Biochemist: What surface does the nanobody cover on this STAS domain-containing protein from Cellulomonas?

The target sequence is MDGVAQVWGPEDRVGTVRVLATAEAVEITLTGEVDAELGEELDAAARVVHEYGLPVRMDATDVTFMDSTGVRLIARCYANGPVTVTASPTVRFLLEILAMDDVLAAPQ

The starting nanobody is QVQLVESGGGLVQPRGSLRLSCAASGFTFSFAYESWYRQAPGKEREMVSTIFSGLGLTNYSDSVKGRFTISRDNAKNTVYLHMNSLKPEDTAVYYCNARISRGNPWGQGTQVTVSS

Here is the predicted structure of the unmutated complex.
Amino acid sequence: MDGVAQVWGPEDRVGTVRVLATAEAVEITLTGEVDAELGEELDAAARVVHEYGLPVRMDATDVTFMDSTGVRLIARCYANGPVTVTASPTVRFLLEILAMDDVLAAPQ
Amino acid sequence: QVQLVESGGGLVQPRGSLRLSCAASGFTFSFAYESWYRQAPGKEREMVSTIFSGLGLTNYSDSVKGRFTISRDNAKNTVYLHMNSLKPEDTAVYYCNARISRGNPWGQGTQVTVSS
Repeated sequence: MDGVAQVWGPEDRVGTVRVLATAEAVEITLTGEVDAELGEELDAAARVVHEYGLPVRMDATDVTFMDSTGVRLIARCYANGPVTVTASPTVRFLLEILAMDDVLAAPQ
Repeated sequence: QVQLVESGGGLVQPRGSLRLSCAASGFTFSFAYESWYRQAPGKEREMVSTIFSGLGLTNYSDSVKGRFTISRDNAKNTVYLHMNSLKPEDTAVYYCNARISRGNPWGQGTQVTVSS
């Protein structure tokens, strides 16, 4: 089954979630402000990760803000399998101070 | 426009205790975390403790572990730093900092002096 691309969030929201399941991975793209306004979308992303049971590649390079809601998605993905996060400076700092930097992708 | 106001600093003897408060005022905001920092004269500002209340997690610098406790009262929108077993090297101006959706505000600081 080919991947399913989904973009969530209304046009006037500053944050978005996109999920694409491929043969090798579930790819999640986060942009903007990742907070409780995206709660349903983040829950849906977590369900896709659980359903497919594949490694997760998360692109958070365009994330300008992340609170506990976004961190919970990362934690839920990690509990399900391998996770690699490509982080903006804001997300990188957050993950480092939470001692979750194991998930961070190598610098490019 | 979020304002952070620290209070509770003062002069205290070694091995004494203080409780610092950081009250947040303004519009309701999503907080990623709140932190206490401190800066002693002639030194760089350093992180003391961070609370991630939405995760139920706290973090402490090695220099304060076991002596300081950070906590939050969500109803009062206030973060506390309970400081026990104070040492002269804890003397500093203590600053509150928060990460919110549209900013990273700082308080004005509160002086803590631990005299011998």

Structural biologist: With each chain numbered sequentially, it covers a target loop from Thr64 to Asp67 and two helical stretches, one bearing Ser68, Val71 and Arg72, the other Phe93, Leu94, Ile97 and Leu98. Every structure and binding outcome here is computed rather than measured.

Biochemist: Describe how the binder's Ser101→Phe mutant compares with the starting sequence.

Structural biologist: It is predicted to bind more weakly. Ser101 in CDR3 rests against target Phe65, and the mutant has no reliable pose. A second ring may not fit there.

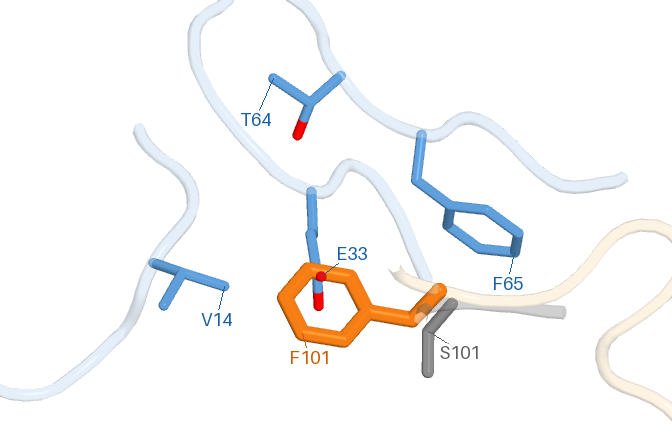
Binder Ser101→Phe laid onto the earlier pose near target Glu33, Thr64 and Phe65, with the old side chain gray, the new orange and target residues blue. In every panel, a dashed line is a polar contact in that particular model; some don't hold up in repeat predictions, and the text doesn't count them.

Biochemist: Does binding survive Leu55→Val, Arg99→Thr and Ile100→Thr intact?

Structural biologist: No, predicted binding weakens and the pose becomes uncertain. Leu55 in CDR2 contacts target Ser68, Val71 and Leu98, Arg99 hydrogen-bonds to the target's Thr64 backbone, and Ile100 grazes its Phe65. Shorter side chains may fall short, though no single substitution can be blamed.

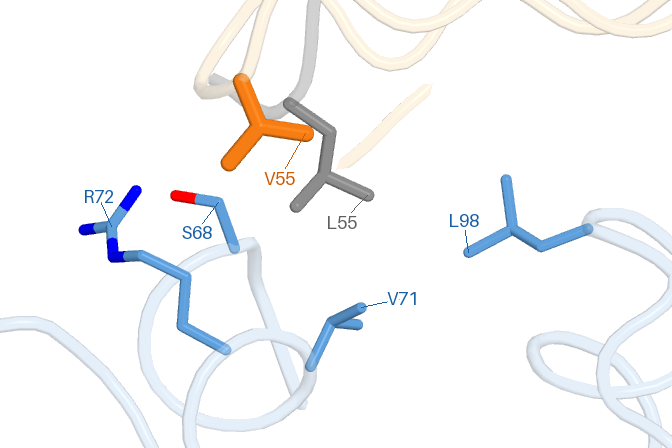
Binder Leu55→Val near target Ser68, Val71 and Leu98.

Biochemist: Tell me if Tyr33→Asn, Ser53→Asp and Ile100→Thr compromise binding.

Structural biologist: Yes, the prediction is weaker, without a dependable pose. Ser53 has no steady contact, but Tyr33 in CDR1 lies against target Phe93, Leu94 and Ile97, a greasy patch that small, polar asparagine probably covers poorly.

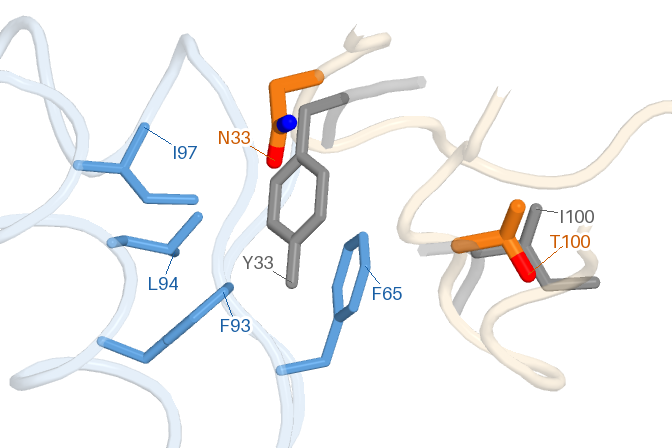
Binder Tyr33→Asn and Ile100→Thr with target Phe65, Phe93, Leu94 and Ile97.

Biochemist: How does Ile100→Leu compare?

Structural biologist: Modelled binding is weaker, with no settled pose. Ile100 only brushes target Phe65, so the contacts don't explain it.

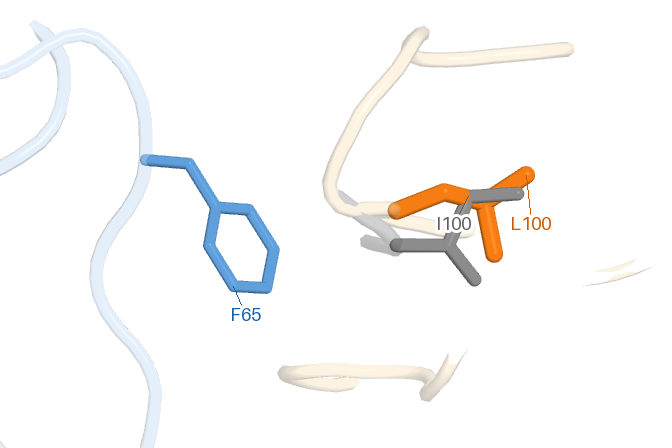
Binder Ile100→Leu beside target Phe65.

Biochemist: Does binding survive Phe31→Glu?

Structural biologist: It is expected to weaken, and the pose is uncertain. Phe31 in CDR1 skims target Asp67, which might repel glutamate.

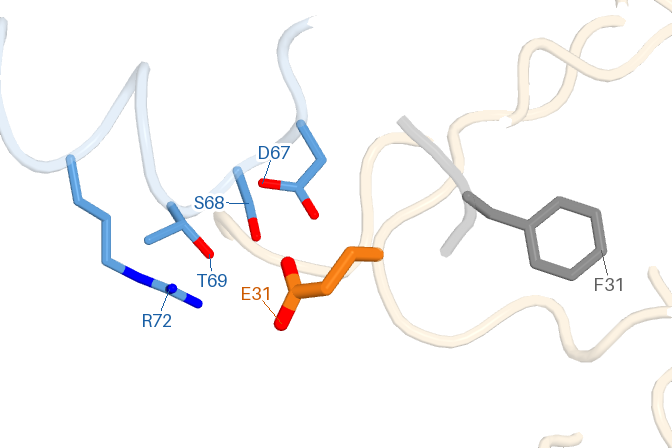
Binder Phe31→Glu laid onto the earlier pose near target Asp67, Ser68 and Arg72.

Biochemist: Tell me if Phe29→His, Ala32→Ser and Arg99→Lys compromise binding.

Structural biologist: They don't; they strengthen it in the prediction, and this becomes the parent sequence. Ser32 keeps alanine's contact with target Phe65, drops that with Asp67 and adds a hydrogen bond to the Met66 backbone. Lys99 keeps arginine's contacts, position 29 still has no steady partner, and Tyr33 loses target Leu94. The new bond plausibly helps, but it isn't isolated.

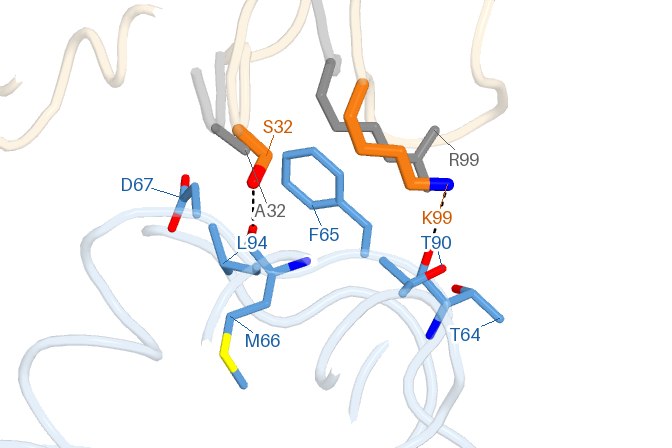
Binder Ala32→Ser and Arg99→Lys with target Thr64, Phe65, Met66 and Asp67.

Biochemist: Describe how Tyr33→Gln with Leu57→Ile compares with that parent sequence.

Structural biologist: It is predicted to bind far more weakly, with no trustworthy pose. Tyr33 contacts target Phe93 and Ile97, while Leu57 in CDR2 meets target Leu98. Losing the ring or shifting the branch could disturb this hydrophobic fit.

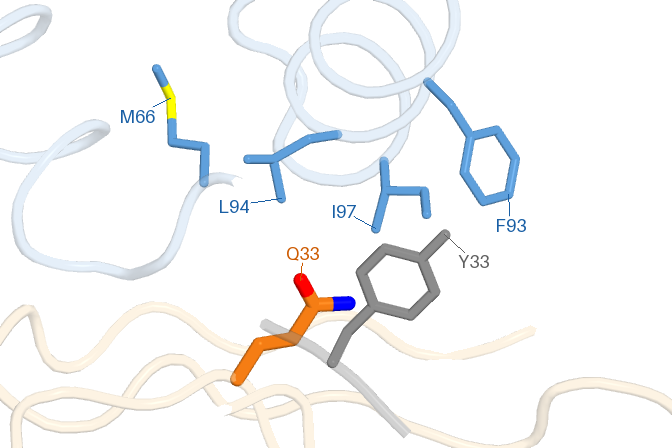
Binder Tyr33→Gln near target Phe93, Leu94 and Ile97.

Biochemist: Does binding survive Ser32→Asp with Tyr33→Trp?

Structural biologist: No, computed binding falls sharply and no clear pose emerges. Aspartate cannot donate a hydrogen bond as serine's hydroxyl can, and brings charge near target Asp67. Tryptophan may crowd target Phe93 and Ile97. Either could be responsible.

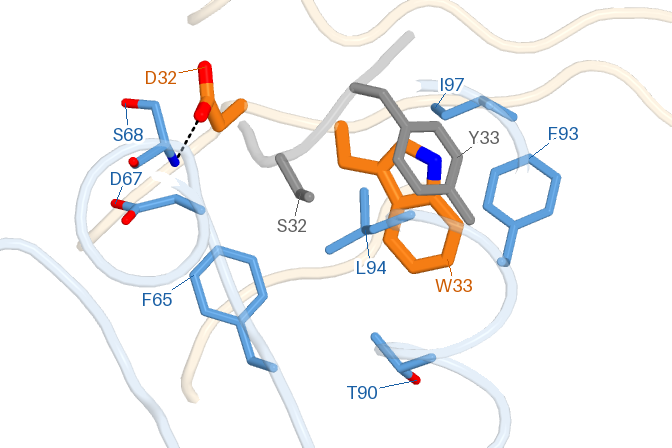
Binder Ser32→Asp and Tyr33→Trp with target Phe65, Asp67, Phe93 and Ile97.

Biochemist: Tell me if Phe52→Trp with Gly54→Gln compromises binding.

Structural biologist: Yes, severely in the model, leaving the pose unresolved. In CDR2, Phe52 nestles against target Leu94 and Leu98, and Gly54 grazes target Ser68 and Arg72. Both substitutions add bulk where room may be scarce.

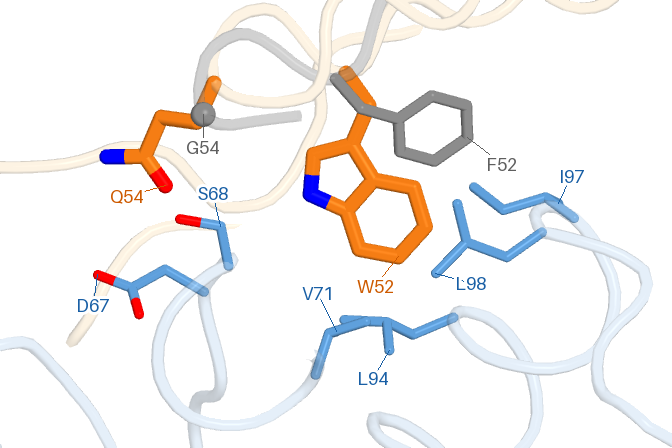
Binder Phe52→Trp and Gly54→Gln with target Ser68, Leu94 and Leu98.

Biochemist: How does Phe31→Tyr compare?

Structural biologist: It is predicted to bind more tightly and becomes the parent sequence. Either ring only skims target Phe65 and Asp67, but binder Arg102 gains a backbone hydrogen bond to target Glu33, so the benefit may be indirect.

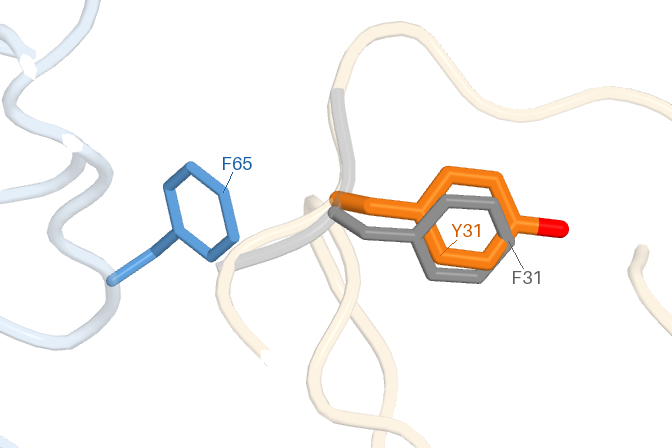
Binder Phe31→Tyr beside target Phe65.

Biochemist: Does binding survive Ser32→Thr intact?

Structural biologist: No, it is expected to be much weaker, with no reliable pose. Threonine retains a hydroxyl, but its extra methyl probably crowds the spot where serine meets target Phe65 and the Met66 backbone.

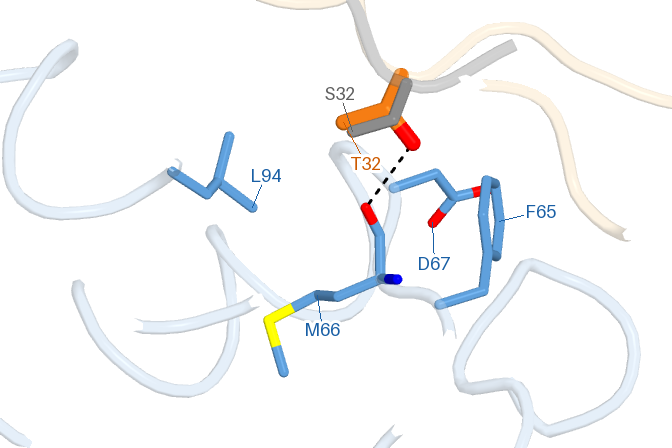
Binder Ser32→Thr near target Phe65, Met66 and Asp67.

Biochemist: Tell me if Tyr31→Phe with Tyr33→Glu compromises binding.

Structural biologist: Yes, predicted binding drops steeply and the pose is uncertain. The first substitution undoes the previous gain at a lightly touching position. The second replaces a ring against target Phe93 with a charge, probably a poor match.

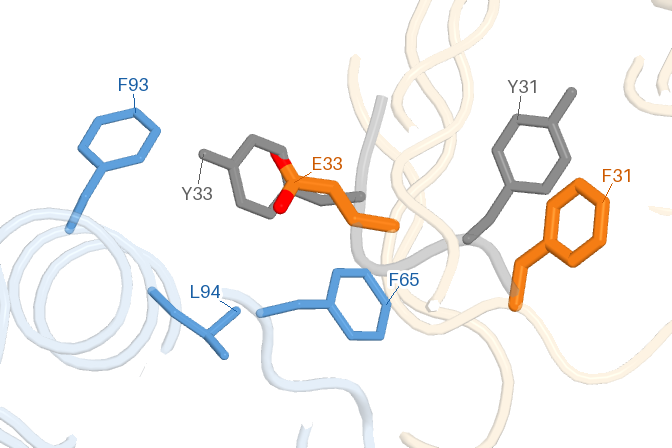
Binder Tyr31→Phe and Tyr33→Glu with target Phe65, Phe93 and Leu94.

Biochemist: Describe how Lys99→Arg with Ile100→Ala compares.

Structural biologist: It is predicted to bind far more tightly and becomes the parent sequence. Both positions keep their contacts: 99 with target Thr64 and Phe65, 100 faintly with Phe65. CDR2 changes instead. Phe52 trades target Asp67 and Ser68 for Ile97, which binder Thr50 releases; Leu55 gains target Val71; and Gly54's backbone hydrogen-bonds to target Arg72. The binder seems to reseat, though neither substitution can take sole credit.

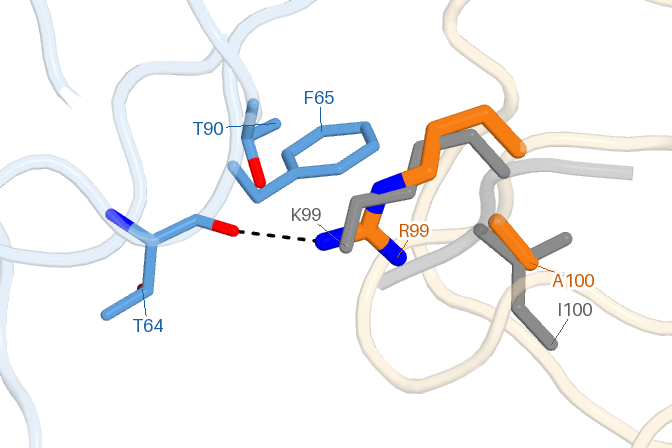
Binder Lys99→Arg and Ile100→Ala with target Thr64, Phe65 and Thr90.

Biochemist: Does binding survive Ser53→Ala with Leu55→Gly?

Structural biologist: No, modelled binding is much weaker. Position 53 loses its light touch on target Ser68, and Gly55 keeps none of leucine's contacts with target Ser68, Val71 and Leu98. Gly54's bond to target Arg72 disappears. Phe52 moves from target Ile97 to Ser68 and Val71, and Thr50 regains Ile97, apparently without compensating.

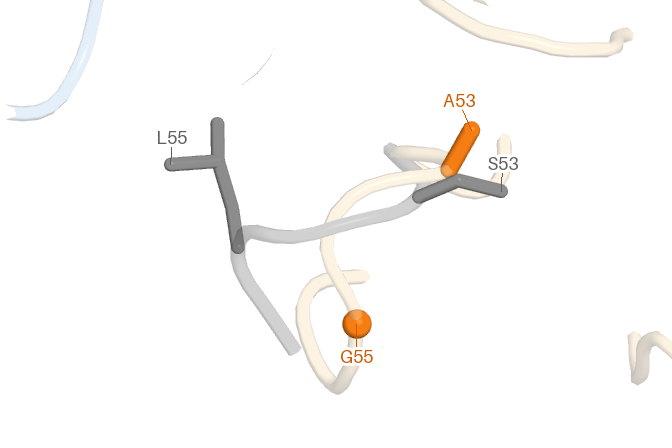
Binder Leu55→Gly and Ser53→Ala, with the old binder laid onto the new pose.

Biochemist: Tell me if Tyr31→His compromises binding.

Structural biologist: Yes, heavily in the prediction, with no dependable pose. Tyrosine's faint contacts with target Phe65 and Asp67 don't explain so large a loss.

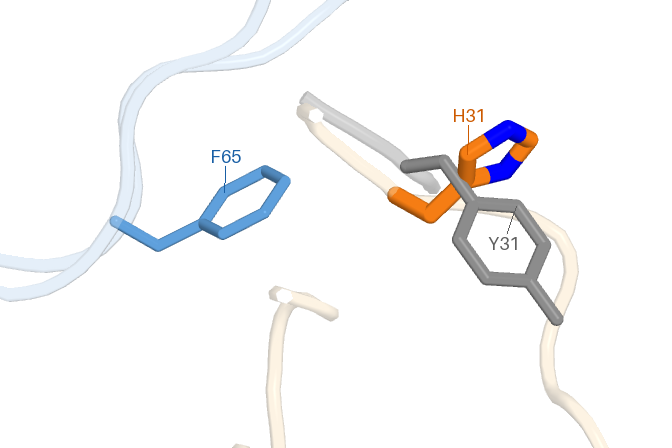
Binder Tyr31→His beside target Phe65.

Biochemist: How does Ser30→Met with Gly54→Glu compare?

Structural biologist: It is expected to bind far more weakly, with no settled pose. Ser30 in CDR1 touches target Phe65 and hydrogen-bonds to Asp67, a bond methionine cannot reproduce. Glutamate might seem suited to target Arg72, but Gly54 bonds to it through the backbone and may leave no room for a side chain.

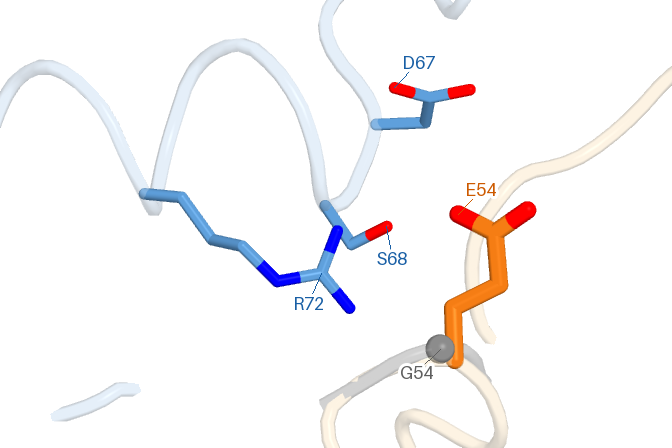
Binder Gly54→Glu laid onto the earlier pose near target Asp67, Ser68 and Arg72.

Biochemist: Which design is best overall?

Structural biologist: The one carrying Phe29→His, Phe31→Tyr, Ala32→Ser and Ile100→Ala, with Arg99 restored. It is predicted to bind far better than the start, with a confidently modelled interface.

Its sequence is QVQLVESGGGLVQPRGSLRLSCAASGFTHSYSYESWYRQAPGKEREMVSTIFSGLGLTNYSDSVKGRFTISRDNAKNTVYLHMNSLKPEDTAVYYCNARASRGNPWGQGTQVTVSS

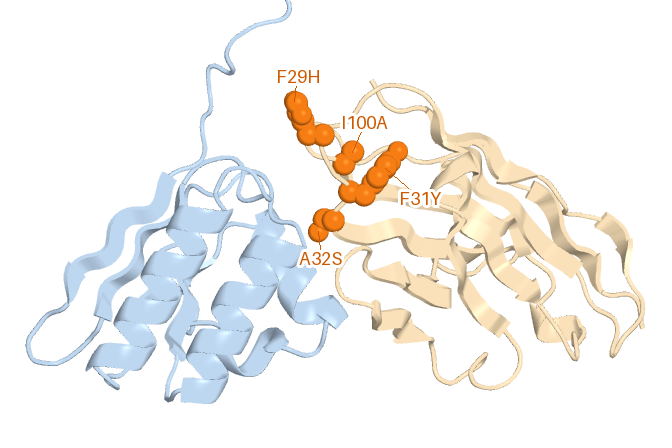
The final complex, with the target pale blue, the binder pale orange and side chains differing from the start as orange spheres.

Biochemist: What does this target want from a binder?

Structural biologist: The predictions favor small polar side chains along the target's loop, with binder Ser30 bonding to Asp67 and Ser32 to the Met66 backbone. Binder Arg99 reaches the Thr64 backbone, and all three lean on Phe65. Nearby, binder Arg102 forms a salt bridge with target Glu33.

The target's hydrophobic patch of Val71, Phe93, Leu94, Ile97 and Leu98 suits aromatic and aliphatic partners: binder Tyr33, Phe52, Leu55 and framework Met47. Backbone hydrogen bonds flank it, from binder Gly54 to Arg72 and from binder Asn59 to Ile97. Despite touching little, tyrosine is favored at binder position 31, as is alanine at 100 alongside Arg99.

The predictions argue against extra bulk at binder positions 32 and 101, and against glutamate or histidine at 31. Replacing Ser30 or Tyr33, shortening Leu55 or enlarging Phe52 or Gly54 also looks unfavorable, though that evidence comes only from combined substitutions.